# Gripping an exposed tryptophan: a nanobody on thioredoxin

Some protein surfaces offer a binder one obvious handhold and then make everything around it complicated. Here the handhold is a tryptophan, broad and greasy. Around it lie prolines, a glutamate, an arginine and a helix edge with polar side chains. A binder has to cover the oily parts without stranding its own polar groups, and answer the charged and polar parts without giving up its grip.

The target is bacterial thioredoxin, a small protein that reduces disulfide bonds in other proteins. The binder is a nanobody, a single antibody domain that makes contact mostly through three loops, CDR1 to CDR3. Every structure and every binding outcome below comes from computer prediction; none was measured in a lab.

Target, thioredoxin: MSKMLKCTCLECGAISRFPADKIGDRPKCGKCGAWLITGKVAEIDLATLNKAAKNDDVPLVVDFWAPWCGPCRMMAPQFQMAAEKMQPNVRFAKINTEEHPNASQRYNIRGIPTMALFKGGREVARQSGAMQSPQIQAWVSSKA

Starting nanobody: EVQLVESGGGLVQAGGSLRLSCVASGITIENSAMAWYRQPPGNERDWVATIYEDETFYADSVKGRFTVSRDNAKNTLYLQMNSLEPEDTATYYCWDFFGLIWGQGTLVTVSS

Predicted structure:
Amino acid sequence: MSKMLKCTCLECGAISRFPADKIGDRPKCGKCGAWLITGKVAEIDLATLNKAAKNDDVPLVVDFWAPWCGPCRMMAPQFQMAAEKMQPNVRFAKINTEEHPNASQRYNIRGIPTMALFKGGREVARQSGAMQSPQIQAWVSSKA
Amino acid sequence: EVQLVESGGGLVQAGGSLRLSCVASGITIENSAMAWYRQPPGNERDWVATIYEDETFYADSVKGRFTVSRDNAKNTLYLQMNSLEPEDTATYYCWDFFGLIWGQGTLVTVSS
Repeated sequence: MSKMLKCTCLECGAISRFPADKIGDRPKCGKCGAWLITGKVAEIDLATLNKAAKNDDVPLVVDFWAPWCGPCRMMAPQFQMAAEKMQPNVRFAKINTEEHPNASQRYNIRGIPTMALFKGGREVARQSGAMQSPQIQAWVSSKA
Repeated sequence: EVQLVESGGGLVQAGGSLRLSCVASGITIENSAMAWYRQPPGNERDWVATIYEDETFYADSVKGRFTVSRDNAKNTLYLQMNSLEPEDTATYYCWDFFGLIWGQGTLVTVSS
């Protein structure tokens, strides 16, 4: 019997549930109708991040970045590629720490880019510094 | 103790200028990314300008009117505000991206 997975909609913040064996079937948010898993990097705010980090059963990788950060901008296409390759079992998001300085305070982000991996209601790993897509994928696979 | 202390705010007529200062202690601002934010009355805190490694970045609403700079010898961040508009009325805060600390703010009121 397939276990139910909780998954926060990265568009509207509502928590949806779907059977684990349906993860590949394009589950939709029950509130707003957006696809819960897109293979794209979602840009999120702090409220959505907090909710997903606490509640989600599907692993979430979050890139903490800012526009003034050259290495952050260089990593962005590599992070997107990893998101596309690792769907549907891992979701990828980013949060702009210039727009959301409280996110840096909440998660103690003292350098960027920083990736944090959330699984099962807790942060299970983090990595500072820009990485190429194969390194990102290997890191996520080893920790997820 | 790490502190950021803003000063230089006040009442100014539209079209006028002000220079804000943020004096840092307990940290070296040269080694960080430093920014100005502003909180208009009854609104959220909005990004204004950032300086990092001698590069400067500005919100669209202030480009061409505001200039962020720093004096590393004085450990002080500046915001030169020209051609002020009533919409620039806000409490202005200094932020240290790496130190994760805010200043206490300085109020700017632009009258029409």

Residues are numbered sequentially along each chain. In the starting model, the target's W68 is ringed by binder residues A33, T50, Y52, F57, F97 and F98. The binder's Y37, W47 and T50 hydrogen-bond to target E98. Binder L100 reaches the target's 104–110 stretch, while W95 and W102 cover target P101. This design is the first baseline, and each swap is judged against the baseline of the moment.

## Trial 1: L100Q

Q: L100 sits in CDR3. What happens when this oily side chain becomes a polar one of similar length, L100Q?

A: Computed binding goes down sharply, so the baseline keeps L100. There, the leucine packs against target S104, Q105, N108, I109 and R110, and its backbone hydrogen-bonds to Q105. In the variant the whole pose shifts and Q100 holds no steady contact with the target. Binder F97 also loses E98, and G99 loses its backbone bond to R110. The likely reason is polarity: glutamine is a poor stand-in for a side chain that packs this widely.

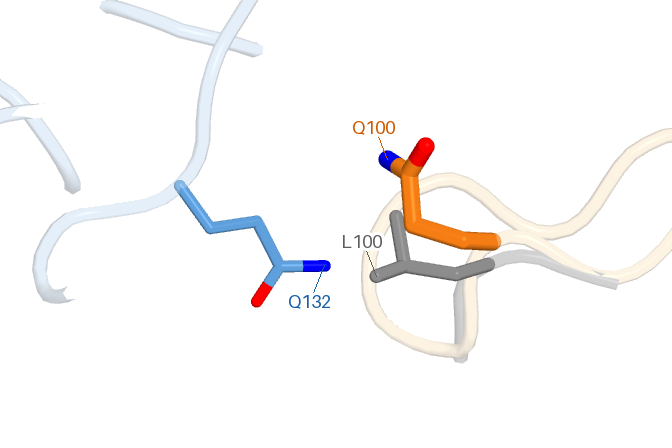
L100Q, with the old side chain in gray, the new one in orange and target residue Q132 in blue; the old binder is laid onto the new pose. In every panel, a dashed line is a polar contact in that particular model; a bond that most other predictions lack is treated as absent in the text.

## Trial 2: F98Y

Q: F98 is two positions earlier in CDR3. Does adding a hydroxyl to its ring, F98Y, matter?

A: Hardly: the variant is expected to bind about as well as the baseline, which stays unchanged. Phenylalanine packs on the target's W68 and its backbone hydrogen-bonds to R110. Tyrosine does both as well. The aromatic ring is probably what counts here, since the extra hydroxyl picks up no listed contact of its own.

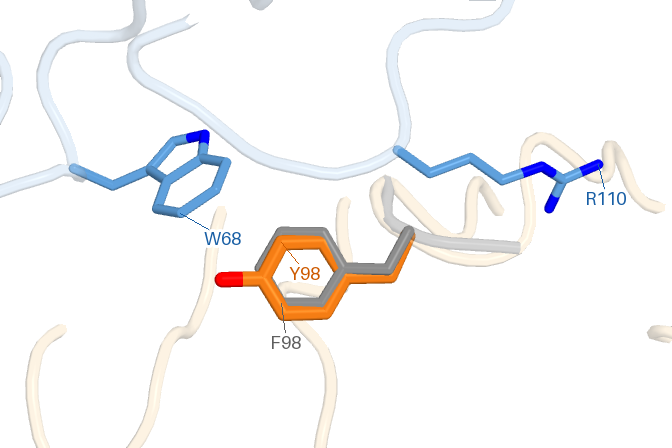
F98Y beside target residues W68 and R110.

## Trial 3: A33I

Q: A33 lies in CDR1 and has one of the smallest side chains. What does a bulkier, still oily residue do there, as in A33I?

A: This is expected to be a much weaker binder, and A33 stays in the baseline. The alanine packs on target W68. With isoleucine, the model is too uncertain for its contacts to be read. Both residues are nonpolar, so size is the natural suspect, though an uncertain model can't confirm a clash.

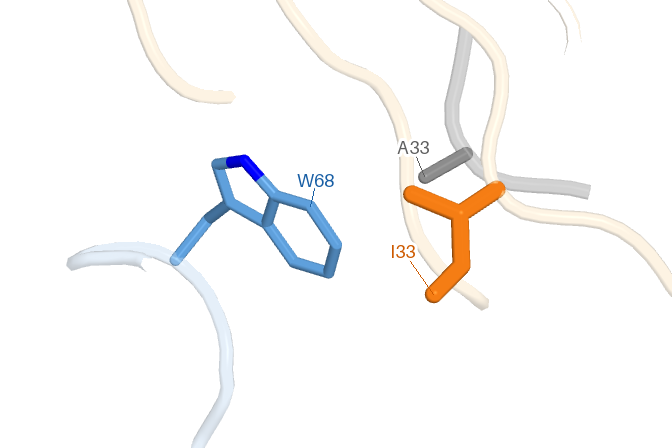
A33I beside target residue W68.

## Trial 4: G99S

Q: G99 sits between F98 and L100 in CDR3 and has no side chain beyond a hydrogen. What does a small polar one bring, as in G99S?

A: Computed binding goes up, and S99 is carried forward into a new baseline. The contact at this position reads the same before and after: the residue's backbone hydrogen-bonds to the target's R110. The serine side chain has no listed contact with the target, so the contacts don't explain the gain.

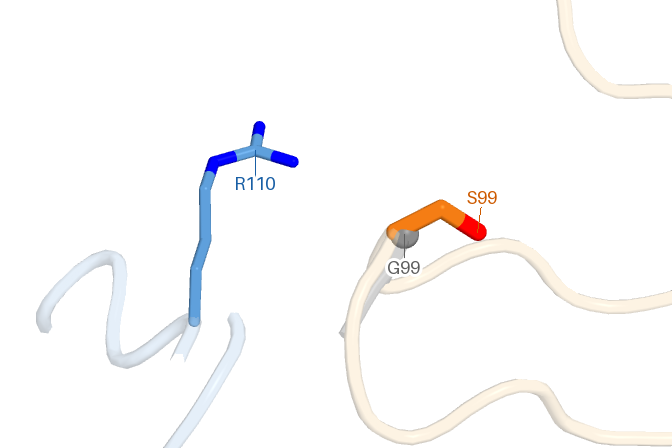
G99S beside target residue R110.

## Trial 5: Y52V

Q: Y52 is in CDR2. Can a compact, nonaromatic residue replace it, as in Y52V?

A: The prediction is a large loss of binding, and the baseline keeps Y52. The tyrosine packs on target W68, but the valine variant gives no model firm enough to read. Valine is smaller and has no ring, so it probably offers the tryptophan too little surface. With only one replacement tried, size and aromaticity can't be separated.

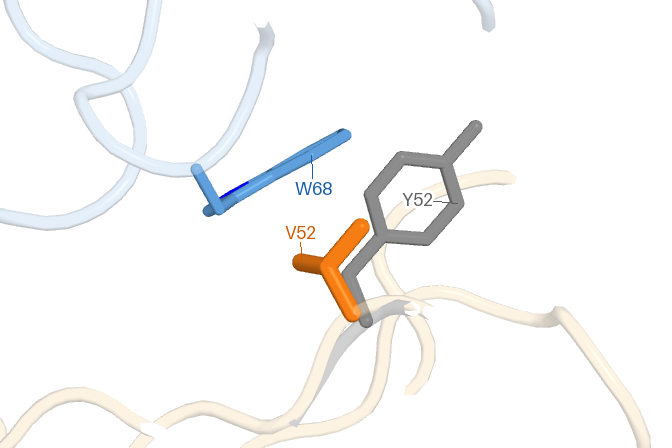
Y52V beside target residue W68, with the variant laid onto the earlier design's pose.

## Trial 6: F97Q

Q: F97 is another aromatic residue in CDR3. What if it turns polar, as in F97Q?

A: Much weaker binding is expected, and F97 remains in the baseline. Phenylalanine packs on both W68 and E98 of the target. Once glutamine takes its place, the predicted arrangement is no longer trustworthy. Losing the aromatic ring is a plausible cause, since glutamine has nothing equivalent to lay against a tryptophan.

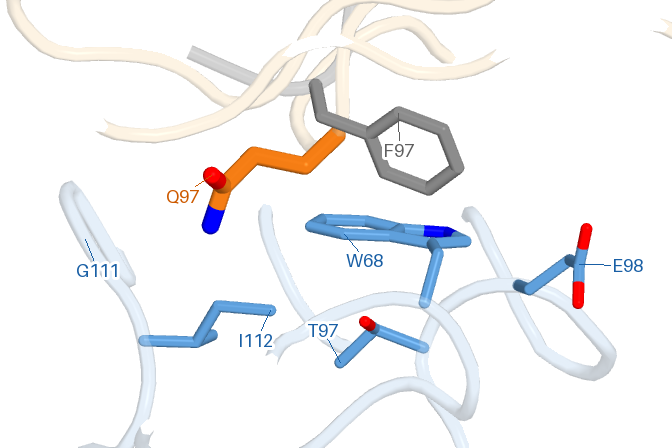
F97Q near target residues W68, T97, E98, G111 and I112.

## Trial 7: L100Q on the S99 baseline

Q: The baseline now carries S99. Does L100Q fare any differently in this setting?

A: No, computed binding again falls a long way, and L100 stays. This time Q100 does engage the target: it packs on S104 and Q105, and its side chain hydrogen-bonds to the backbone of Q105 and I109. It still gives up the leucine's packing on N108, I109 and R110. Elsewhere, W95 loses Q105, S99 loses its backbone bond to R110, and F97 trades E98 for I112. The new hydrogen bonds apparently don't repay the lost oily packing.

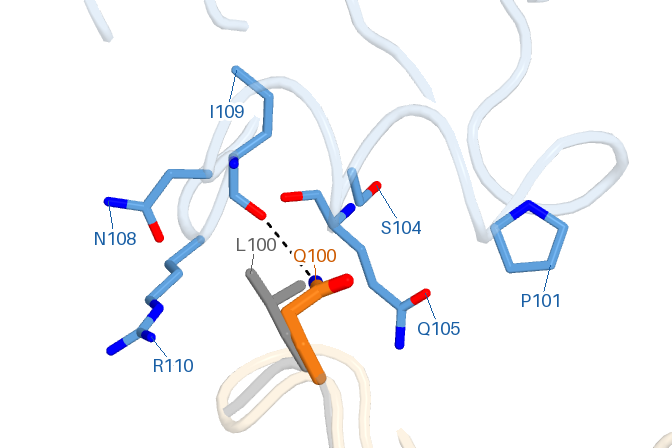
L100Q on the S99 baseline, near target residues P101, S104, Q105, N108, I109 and R110.

## Trial 8: F97I

Q: Back to F97 in CDR3. Will an oily side chain without a ring do, as in F97I?

A: The variant is expected to be a far weaker binder, and the baseline is unchanged. The phenylalanine's packing on target W68 and E98 has no readable counterpart, because the isoleucine model isn't confident. Since isoleucine is nonpolar, greasiness alone seems not to be enough here, and the missing ring is again the likelier problem.

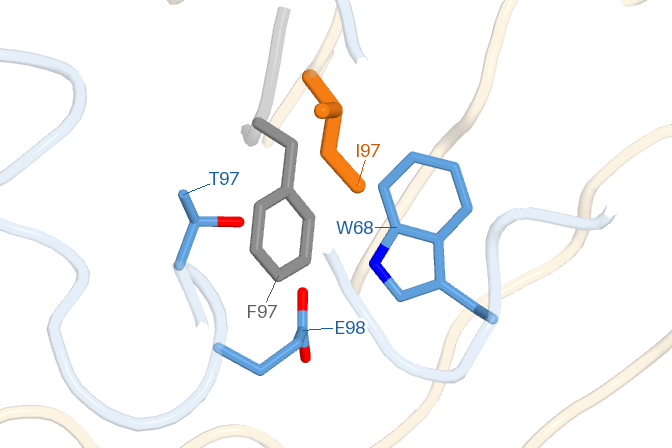
F97I near target residues W68, T97 and E98.

## Trial 9: F97M

Q: Methionine is long, flexible and nonpolar. Can it stand in for the ring, as in F97M?

A: Computed binding drops steeply here too, so F97 stays. Methionine finds plenty to touch: it keeps W68 and adds target I109, G111 and I112, while losing E98. The neighbors change as well. T50 loses its hydrogen bond to E98, and F98 comes off W68 while its backbone gains a bond to R110. More contacts at position 97 evidently don't make up for the ring, at least in the model.

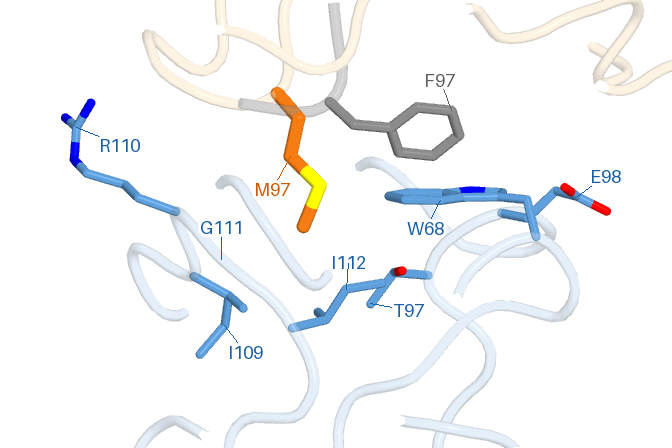
F97M near target residues W68, T97, E98, I109, R110, G111 and I112.

## Trial 10: L100H

Q: What does a ring that is also polar do at position 100 of CDR3, as in L100H?

A: It is predicted to bind far less well, and the baseline holds on to L100. Of the leucine's broad packing, histidine keeps only S104, and its side chain adds a hydrogen bond to the backbone of I109. Around it, W95 loses Q105, F98 loses W68, and F97 swaps E98 for I112. Polarity is once more the probable fault, as histidine covers this patch much less fully than leucine.

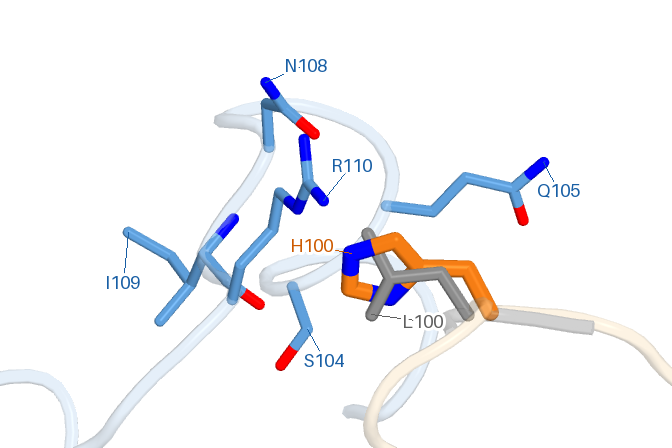
L100H near target residues S104, Q105, N108, I109 and R110.

## Trial 11: F57V

Q: F57 is in CDR2. What happens if it shrinks to a small oily residue, as in F57V?

A: Computed binding goes down, a plain loss rather than a collapse, and F57 stays. Phenylalanine packs on target W68, whereas valine has no steady contact with the target. The hydrogen bond between binder W102 and target Q105 disappears too. Valine is probably too small to reach what phenylalanine covers, though the change at W102 may share the blame.

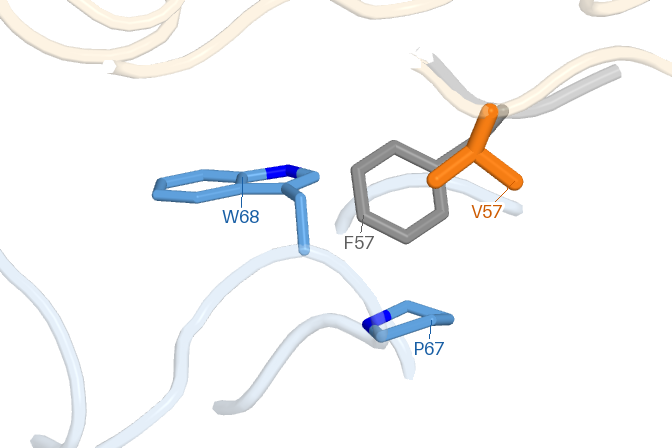
F57V beside target residues P67 and W68.

## Trial 12: F57W

Q: If the side chain at 57 grows instead, to the largest aromatic, does F57W help?

A: Predicted binding is weaker, again by a plain margin, and the baseline doesn't move. Tryptophan packs on the target's W68 just as phenylalanine does, and no other contact is listed as changed. The contacts therefore leave the loss unexplained. They do show that keeping an aromatic on W68 isn't sufficient at this position.

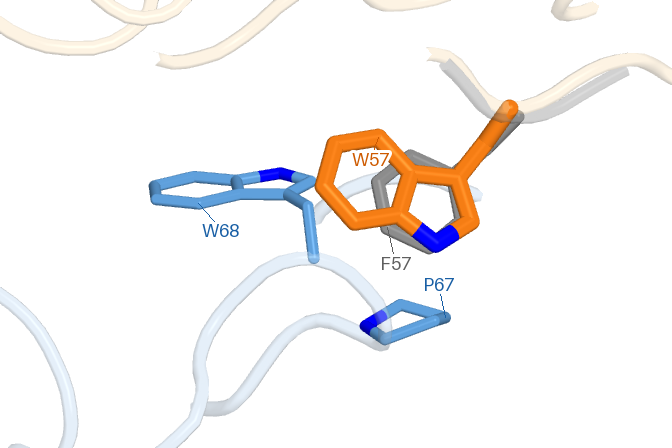
F57W beside target residues P67 and W68.

## Trial 13: L100S

Q: Could a small polar residue sit more easily at position 100, as in L100S?

A: It is expected to be a much weaker binder, so L100 remains. Serine makes a hydrogen bond to target R110 but none of the leucine's packing. S99 loses its backbone bond to R110, W102 loses its bond to Q105, and F97 shifts from E98 to I112. Serine is both smaller and more polar than leucine, and either trait would fit the loss.

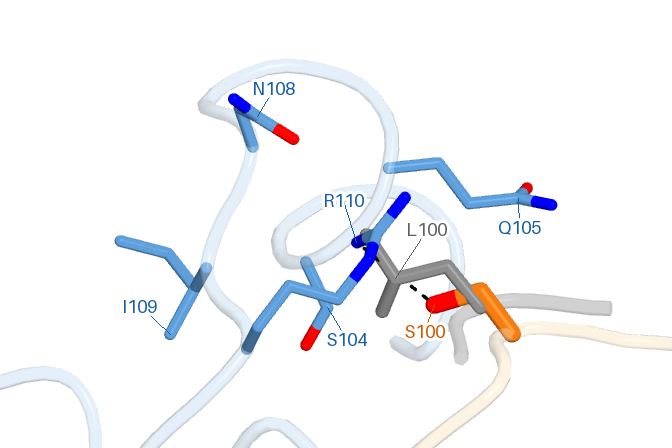
L100S near target residues S104, Q105, N108, I109 and R110.

## Trial 14: L100N

Q: Asparagine is polar and closer to leucine in size. How does L100N do?

A: Computed binding again falls far below the baseline, which keeps L100. The leucine's packing across S104 to R110 can't be compared with anything, because the asparagine model is not reliable enough to read. Even so, the result fits the idea that this spot disfavors polar side chains.

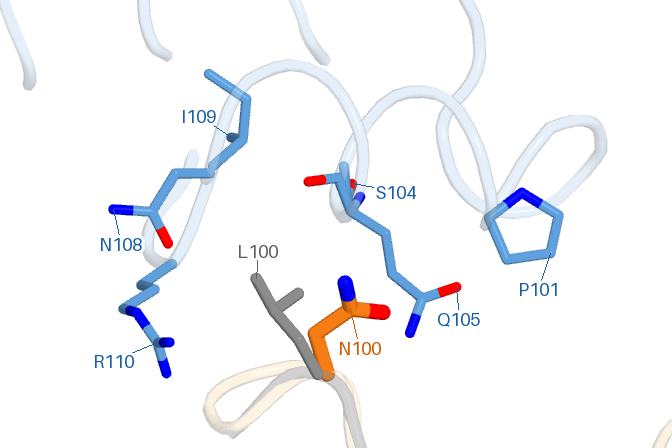
L100N near target residues P101, S104, Q105, N108, I109 and R110, with the variant laid onto the earlier design's pose.

## Trial 15: F57R

Q: What if position 57 in CDR2 gives up its ring for a long, positively charged side chain, as in F57R?

A: Computed binding goes up, and R57 joins S99 in the new baseline. Phenylalanine packed on target W68 alone. Arginine still packs on W68, adds P67, and forms a salt bridge with E98. The attraction between opposite charges is the likely source of the gain, with the arginine's length letting it keep the tryptophan as well.

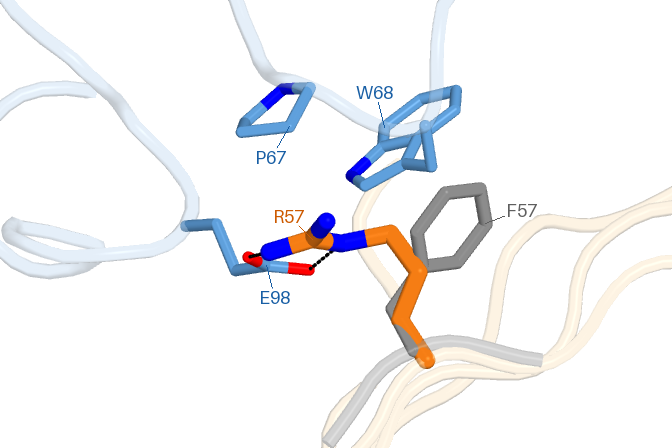
F57R near target residues P67, W68 and E98.

## Trial 16: A33I on the S99 and R57 baseline

Q: With S99 and R57 both in place, is there now room in CDR1 for A33I?

A: Apparently not: a much weaker binder is expected, and A33 stays. This model can be read. Isoleucine packs on target W68, as alanine does, but binder F98 loses its own packing there. The bulkier side chain may be crowding F98 off the tryptophan.

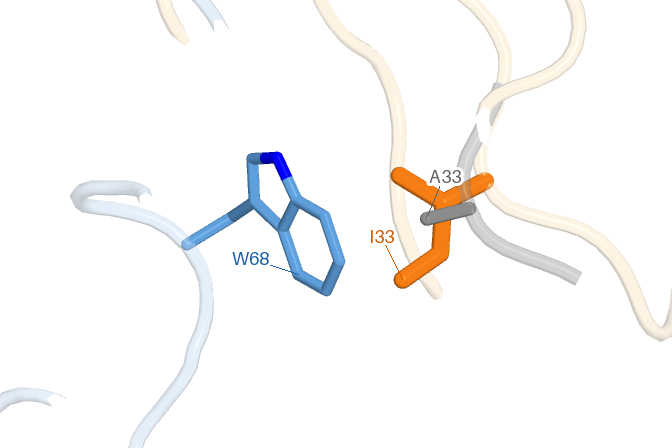
A33I on the S99 and R57 baseline, beside target residue W68.

## Trial 17: A33Q

Q: Does a longer, polar side chain at the same CDR1 position behave differently, as in A33Q?

A: Computed binding drops heavily, and the baseline keeps A33. Glutamine also packs on target W68, and F98 again loses its contact there. Since an oily and a polar replacement give the same pattern, added size looks like the common fault.

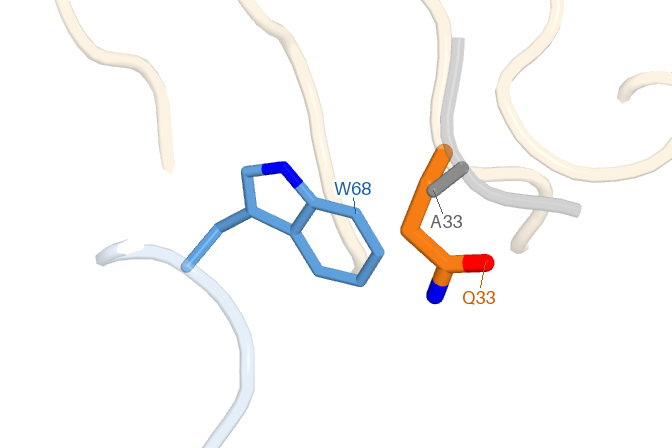
A33Q beside target residue W68.

## The best design

The best design is the starting nanobody with two swaps, G99S and F57R. It is predicted to be a far stronger binder than the start.

Final nanobody: EVQLVESGGGLVQAGGSLRLSCVASGITIENSAMAWYRQPPGNERDWVATIYEDETRYADSVKGRFTVSRDNAKNTLYLQMNSLEPEDTATYYCWDFFSLIWGQGTLVTVSS

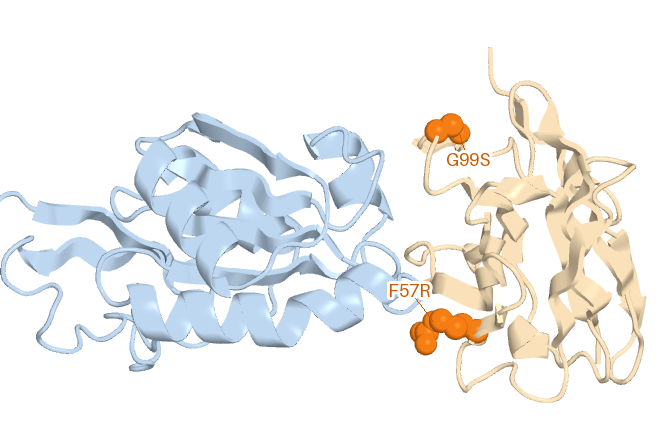
The whole final complex, with thioredoxin in pale blue, the nanobody in pale orange, and the side chains that differ from the start as orange spheres.

## What this target wants from a binder

The predictions favor a binder that surrounds the target's W68 with well-chosen shapes. Position 97 wants phenylalanine: glutamine, isoleucine and methionine all fare far worse, even when methionine makes extra contacts. Position 98 accepts phenylalanine or tyrosine about equally. Tyrosine is favored at 52, though only valine was tried against it. Position 33 wants to stay small, as both larger side chains cost a great deal.

Position 100 calls for an oily side chain over the target's 104–110 stretch. Glutamine, histidine, serine and asparagine all lose heavily there, even where they form new hydrogen bonds. Other oily residues remain untested.

At 57, the predictions favor a long, positive side chain that can touch W68 and pair with E98. Valine and tryptophan both fall short of phenylalanine, and arginine beats it. Serine is favored over glycine at 99, for reasons the contacts don't show.

Binder residues Y37, W47, T50, W95 and W102 also touch the target in the final model, but none was varied, so their importance is still an open question. The things to avoid are bulk at 33, polarity at 100, and the loss of the ring at 97.